# Side-chain replacements in a minibinder against pyridoxamine 5'-phosphate oxidase

The target is pyridoxamine 5'-phosphate oxidase from Cytophagales.

Target sequence: MEGVIPAVVATSSSDGVPNITFISRLYKIDEAHVGLSYQFMNKTWRNLTENTACTAFITFADTMAMWKLKLQFVQEVKEGPVFEEMEMQLMALATPHHIDFSLHAALICRIVAVEPVFAGANI

Starting binder sequence: MSERVERILEAVDRIFPSPRLRRVMRRQVLAAVAHFGPASEDVIEFDNEDNPEQAAFLAALYRN

Predicted starting complex, target first:
């Protein structure tokens, strides 16, 4: 499975308690926005209702390069082109495994900063 | 490394059986922990700690 790696999303409560979750898909909407797949969020959703700042860690399967995206949660959507595209991509992953799947929501986030994450030099 | 971070990494190993995907997911977790800083390692929470449905879904979805 070369093109799809789950992302790690970091959030904090309004009191600053950190939380990590895994998401199955991060979708680039345009140069300033991404969508996060919301299917199994618990503490992450609670945190985002109190504190809209979140950070995603993504890895590109072809290069194995990791990037950190600093995000601001803007809006939950349960319909429309972003939601439908994300649901379609996830259904394509799930169908070969015979998984019944429906996406709960897409979380629209503004990109505040993009930073490479380095494991250090390979020396 | 704190017991909380170790439990998250153990969950990665349980969810993602592919050695390549396991390594990538562990690396992403450690980057997120570093993002919060070392003081946070003792208090960091993890969404799927009490959510076996998420773990089963991801394990099934990325099982190859």
């Amino acid at each position: 499975m070369e093109g799809v790696i789950p992302a790690v999303v970091a959030t904090s409560s309004s009191d600053g308690v950190p939380n990590i979750t895994f998401i199955s898909r991060l979708y680039k909407i345009d140069e300033a926005h991404v969508g996060l797949s919301y299917q199994f969020m618990n503490k992450t959703w609670r945190n985002l209702t109190e504190n809209t700042a979140c950070t995603a860690f993504i890895t590109f399967a072809d290069t194995m390069a990791m990037w950190k995206l600093k995000l601001q949660f803007v809006q939950e959507v349960k319909e429309g082109p972003v939601f439908e595209e994300m649901e379609m991509q996830l259904m394509a992953l799930a169908t070969p495994h015979h998984i019944d799947f429906s996406l709960h929501a897409a979380l629209i986030c503004r990109i505040v900063a993009v930073e490479p994450v380095f494991a250090g030099a390979n020396i | 490394m704190s017991e909380r971070v170790e439990r998250i990494l153990e969950a990665v190993d349980r969810i993602f059986p592919s050695p390549r995907l396991r390594r990538v997911m562990r690396r992403q977790v450690l980057a997120a922990v570093a993002h919060f800083g070392p003081a946070s390692e003792d208090v960091i929470e993890f969404d799927n700690e009490d959510n076996p449905e998420q773990a089963a879904f991801l394990a099934a979805l990325y099982r190859n």

All structures and effects on binding described here are computed, and none is measured experimentally.

## I8A and F36S

The predicted effect of I8A with F36S on binding is neutral, so the starting design remains the incumbent. Binder position 8, in helix 1, has no persistent target contact with either side chain. Binder loop residue Phe36 rests against target Ala10 and Pro18, and serine keeps only Pro18, suggesting that the ring is dispensable.

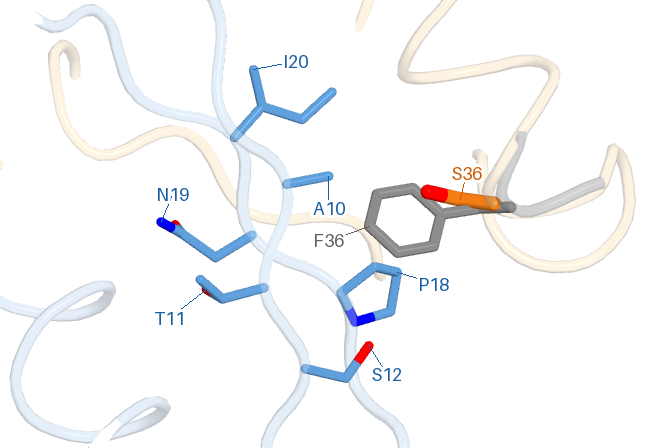
F36S near target Ala10 and Pro18, with the old side chain gray, the new one orange and target residues blue. These views use one predicted model apiece and draw its polar contacts as dashes; the text follows the consensus of the predictions, so the two can differ.

## E45G and A60R

In the model, the E45G/A60R variant looks like neither a better nor a worse binder than the incumbent, which stays. Binder Gly45 gives up glutamate's packing and its salt bridge to target Arg46, but preserves main-chain hydrogen bonds with target Pro18 and Ile20. In helix 3, binder Arg60 adds hydrogen bonds to target His97 and His98. The changes may each be minor, or may cancel.

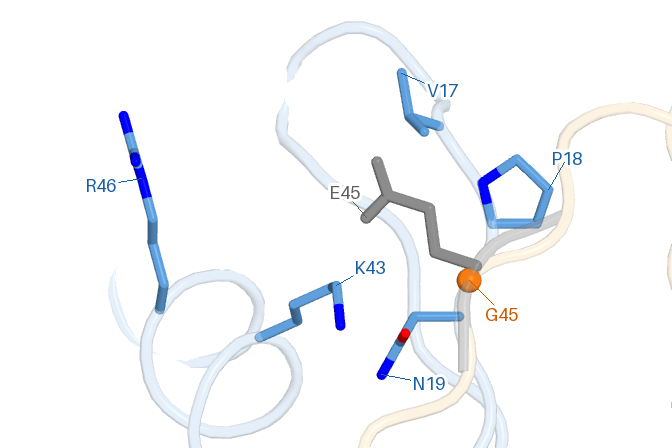
E45G with target Val17, Pro18, Asn19, Lys43 and Arg46.

## Q28R and A60S

Q28R with A60S appears to impair predicted binding, and the pair is dropped. In helix 2, binder Gln28 hydrogen-bonds to the backbones of target Pro6 and Thr59. Arginine loses the latter bond and the packing against target Phe57 and Ile58. Binder Ser60 touches target Ile99 as alanine does, so position 28 is the likelier cause, though it is not isolated.

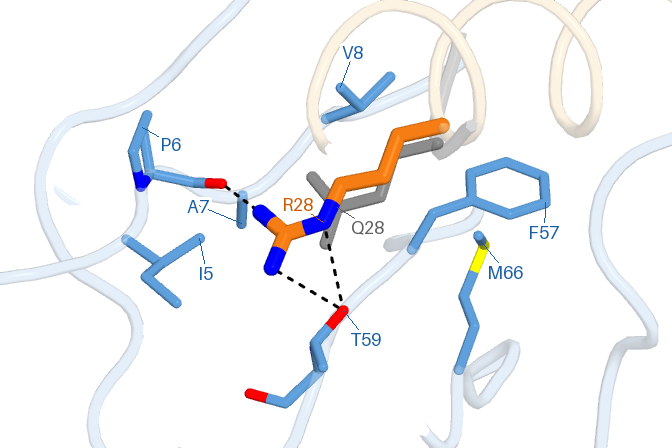
Q28R with target Pro6, Val8, Phe57 and Thr59.

## F36T

Binding-wise, the F36T variant is predicted to be essentially unchanged, and it is not adopted. Like serine, threonine keeps target Pro18 and loses Ala10, while binder Ser40 takes over from Val43 against that proline. A small polar residue again seems tolerated.

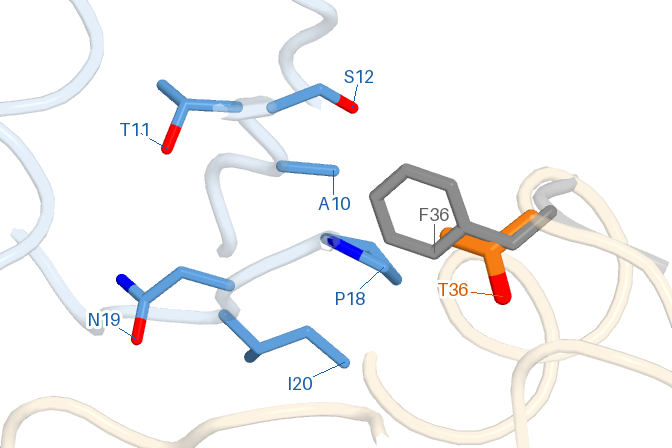
F36T with target Ala10, Thr11 and Pro18.

## E49L

E49L appears inconsequential for computed binding, and the incumbent stands. Neither side chain at this binder loop position engages the target consistently, so the added hydrophobic surface presumably finds no partner.

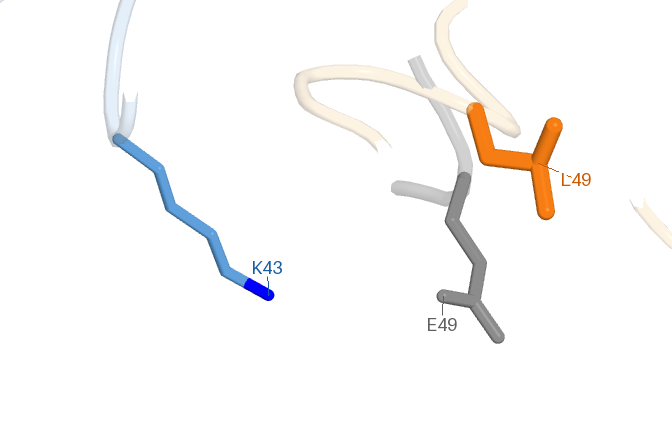
E49L with target Lys43.

## F16L

The modelled effect of F16L on binding is neutral, and phenylalanine is retained. Binder loop residue Phe16 lies against target Pro6 and Phe22, whereas leucine reaches only Phe22. Binder Leu21 and Leu58 now meet Pro6, which may compensate.

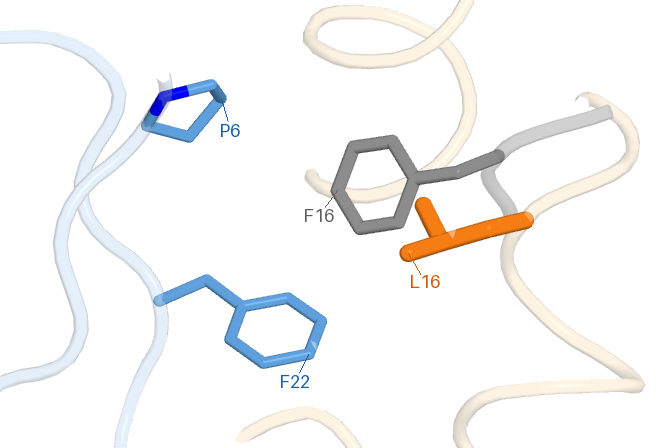
F16L with target Pro6 and Phe22.

## V24I and Q54H

The V24I/Q54H variant is predicted to be a better binder than the incumbent and takes its place. In helix 2, binder Ile24 offers slightly more hydrophobic bulk to the same target residues as valine: Ile5, Thr59 and Met64. In helix 3, binder His54 loses glutamine's hydrogen bond to target Thr21, but keeps the one to the Phe22 backbone and adds packing on that residue. Either replacement could account for the gain.

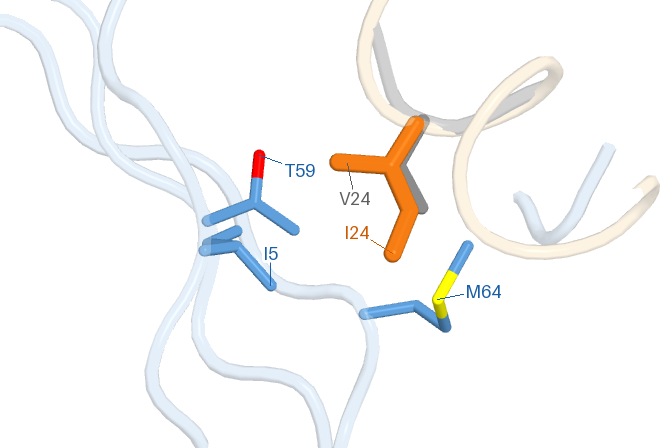
V24I with target Ile5, Thr59 and Met64.

## F36W and D47N

F36W with D47N appears to impair modelled binding severely, and both are discarded. Binder Trp36 keeps phenylalanine's partners. Binder loop residue Asp47 hydrogen-bonds to the backbone of target Asn42, Lys43 and Thr44, and asparagine loses this whole network. A carboxylate is well suited to consecutive backbone NH groups, so its removal is the more plausible cause, although tryptophan may contribute.

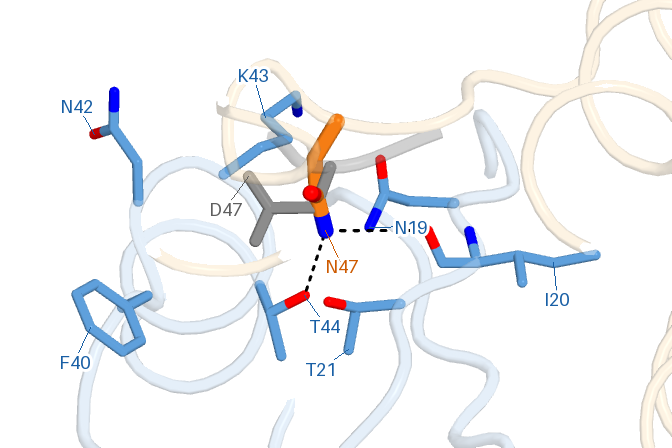
D47N with target Thr21, Asn42, Lys43 and Thr44.

## I44V

In predicted binding, the I44V variant is about unchanged, and it is not carried forward. Both side chains at this binder loop position touch target Pro18, so isoleucine's extra carbon apparently adds little.

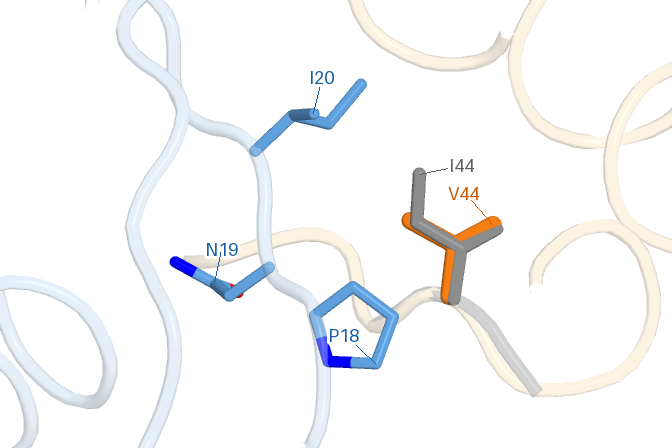
I44V with target Pro18, Asn19 and Ile20.

## H54I

H54I appears detrimental to computed binding, and histidine stays. Binder Ile54 still contacts target Phe40, but its side chain cannot hydrogen-bond to the Phe22 backbone. Binder Asn48 also loses its bonds to target Phe40 and Asn42. Hydrophobic contact alone seems insufficient here.

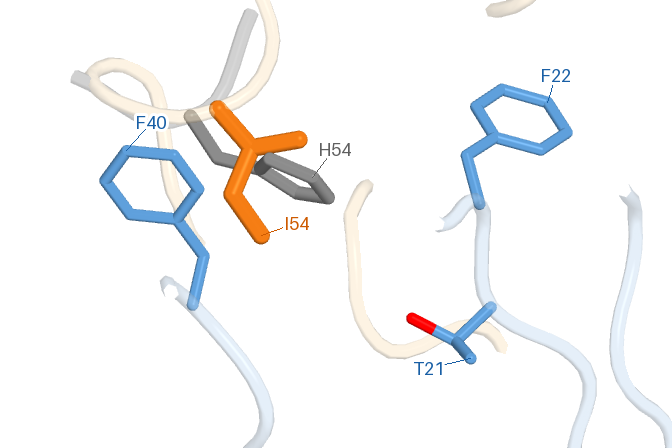
H54I with target Thr21, Phe22 and Phe40.

## R63P

The predicted effect of R63P on binding is favorable, and this variant becomes the incumbent. Near the binder's C-terminus, proline contacts target His97 as arginine does. Nearby, binder Tyr62 gains contact with target Leu93, and binder Phe57 with target Ser24. Proline restricts the backbone and may steady the tail against this surface.

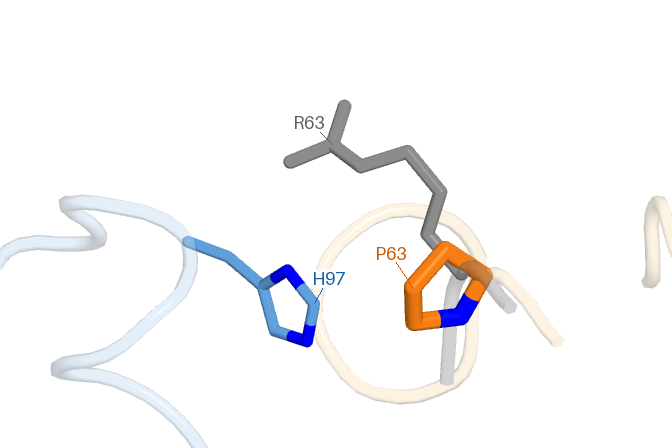
R63P with target His97.

## F46N and H54E

The F46N/H54E variant looks like a worse binder than the incumbent in the model and is set aside. Binder Asn46 trades the loop's aromatic packing on target Ile20 and Phe22 for hydrogen bonds. Binder Glu54 loses the bond to the target Phe22 backbone, as expected of a side chain lacking a donor. This round cannot separate the two losses.

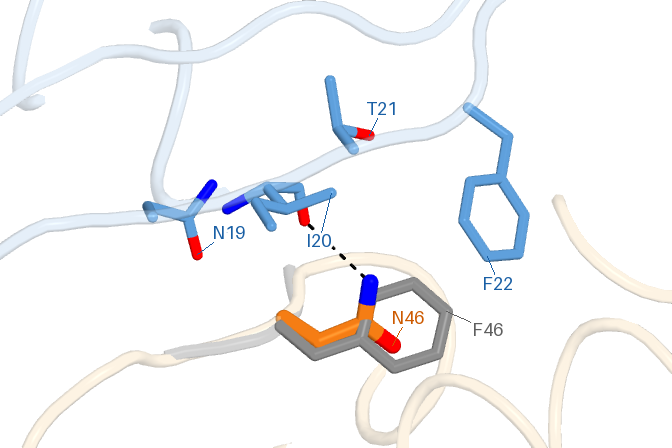
F46N with target Asn19, Ile20, Thr21 and Phe22.

## D47E

D47E appears to impair predicted binding greatly, so aspartate is kept. Binder Glu47 preserves the hydrogen bonds to target Asn42, Lys43 and Thr44 and even adds one to Thr21, so these contacts do not explain the result. Accommodating the longer side chain may strain the loop.

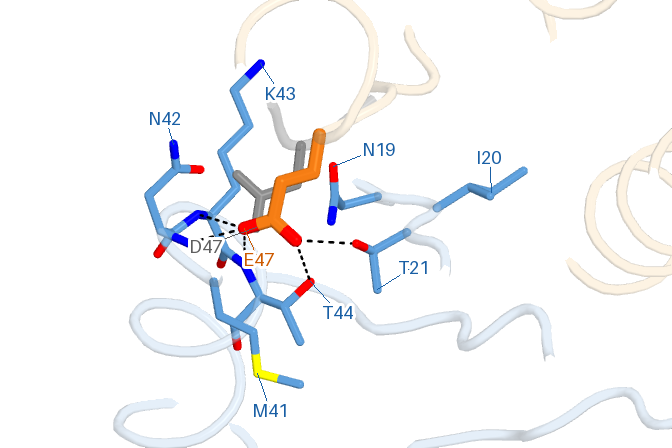
D47E with target Thr21, Met41, Asn42, Lys43 and Thr44.

## M25Y

Binding-wise, the M25Y variant is predicted to be impaired, and the incumbent remains. In helix 2, binder Tyr25 retains methionine's contacts with target Pro6 and Phe22 and adds a hydrogen bond to the Ile5 backbone. However, binder Ile8 and Ile15 lose contact with target Ile20 and Phe22, respectively. The rigid ring may disturb the surrounding packing.

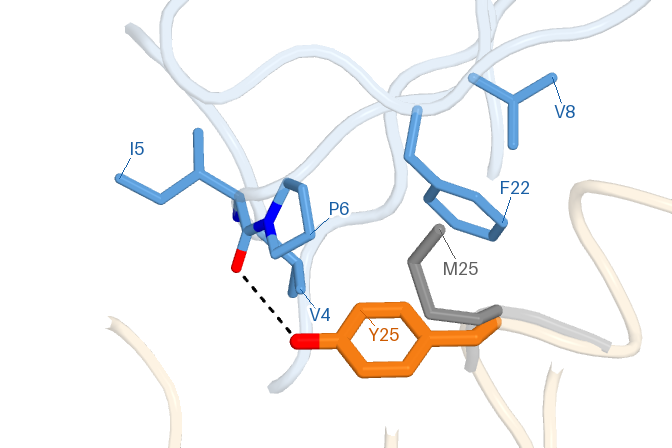
M25Y with target Ile5, Pro6 and Phe22.

## Y62F

Y62F appears beneficial to modelled binding and joins the incumbent. In the binder's tail, Phe62 lacks tyrosine's hydrogen bond to the target Ser24 backbone and its contact with Ile5, but still sits among target Val4, Pro6, Ser24 and Leu93. In this largely nonpolar patch, burying a hydroxyl may cost more than its bond returns.

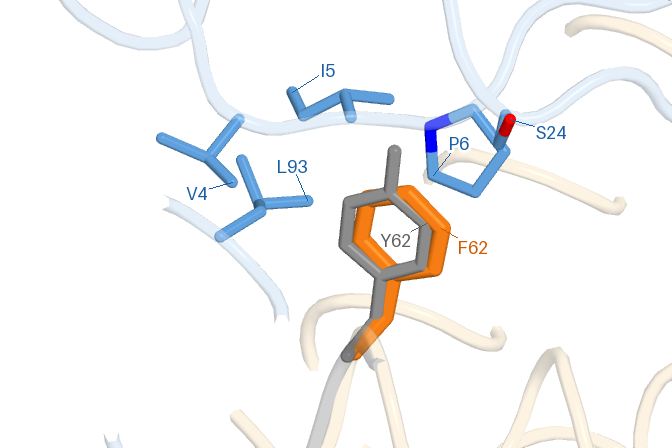
Y62F with target Val4, Pro6, Ser24 and Leu93.

## Q28Y

The computed effect of Q28Y on binding is strongly detrimental, and glutamine is retained. Binder Tyr28 keeps the hydrogen bonds to target Pro6 and Thr59 and touches more of the target. Meanwhile, binder Ile15 and Val29 lose target Phe22, and binder Phe16 loses target Pro6. The larger side chain may wedge the neighboring surfaces apart.

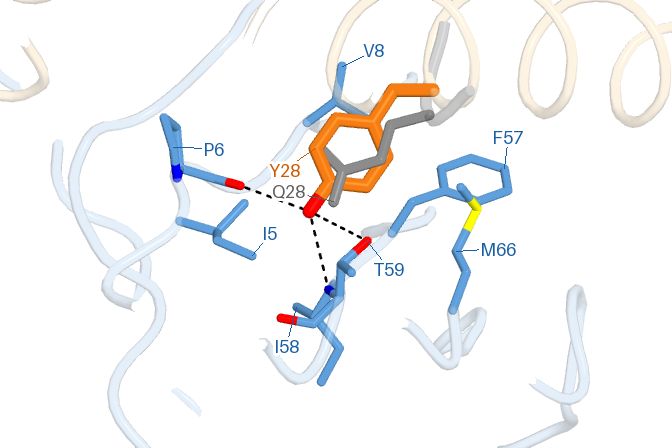
Q28Y with target Pro6, Val8, Phe57, Thr59 and Met66.

## The design with V24I, Q54H, Y62F and R63P

The best design overall carries these four replacements. It is predicted to bind far better than the starting design, and its interface is modelled with confidence.

Final binder sequence: MSERVERILEAVDRIFPSPRLRRIMRRQVLAAVAHFGPASEDVIEFDNEDNPEHAAFLAALFPN

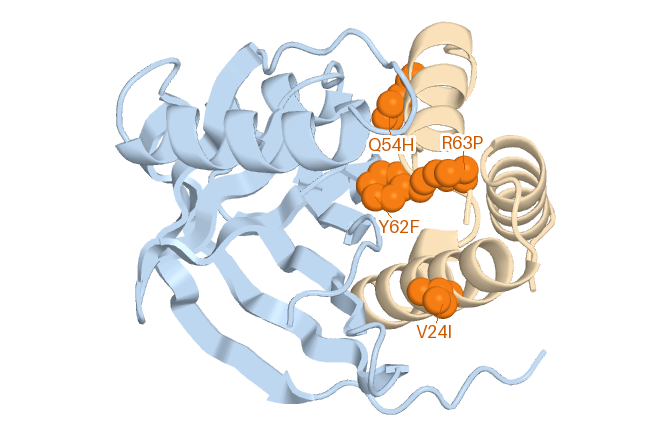
The final complex, with the target pale blue, the binder pale orange and side chains that differ from the start as orange spheres.

## What the predictions favor against this target

The predictions favor closely sized polar side chains where the binder meets the target backbone. Binder position 47 prefers aspartate against target Asn42 to Thr44, and position 28 prefers glutamine against target Pro6 and Thr59. Binder position 54 seems to need a donor, such as histidine or glutamine, for the target Phe22 backbone.

Around these sites, the models favor hydrophobic packing. Binder Met25 and Phe46 cover target Phe22, binder Ile24 meets target Ile5 and Met64, and binder Phe62, followed by Pro63, lies against target Val4, Pro6 and Leu93. Binder positions 16, 36, 44 and 49 appear more forgiving.

The predictions argue against lengthening binder Asp47, and probably against neutralizing it. They also disfavor bulkier residues at positions 25 and 28 and loss of the donor at 54. Extra contacts alone are a poor guide, since tyrosine at 25 or 28 adds them yet weakens predicted binding, whereas Phe62 gives up a hydrogen bond and improves it.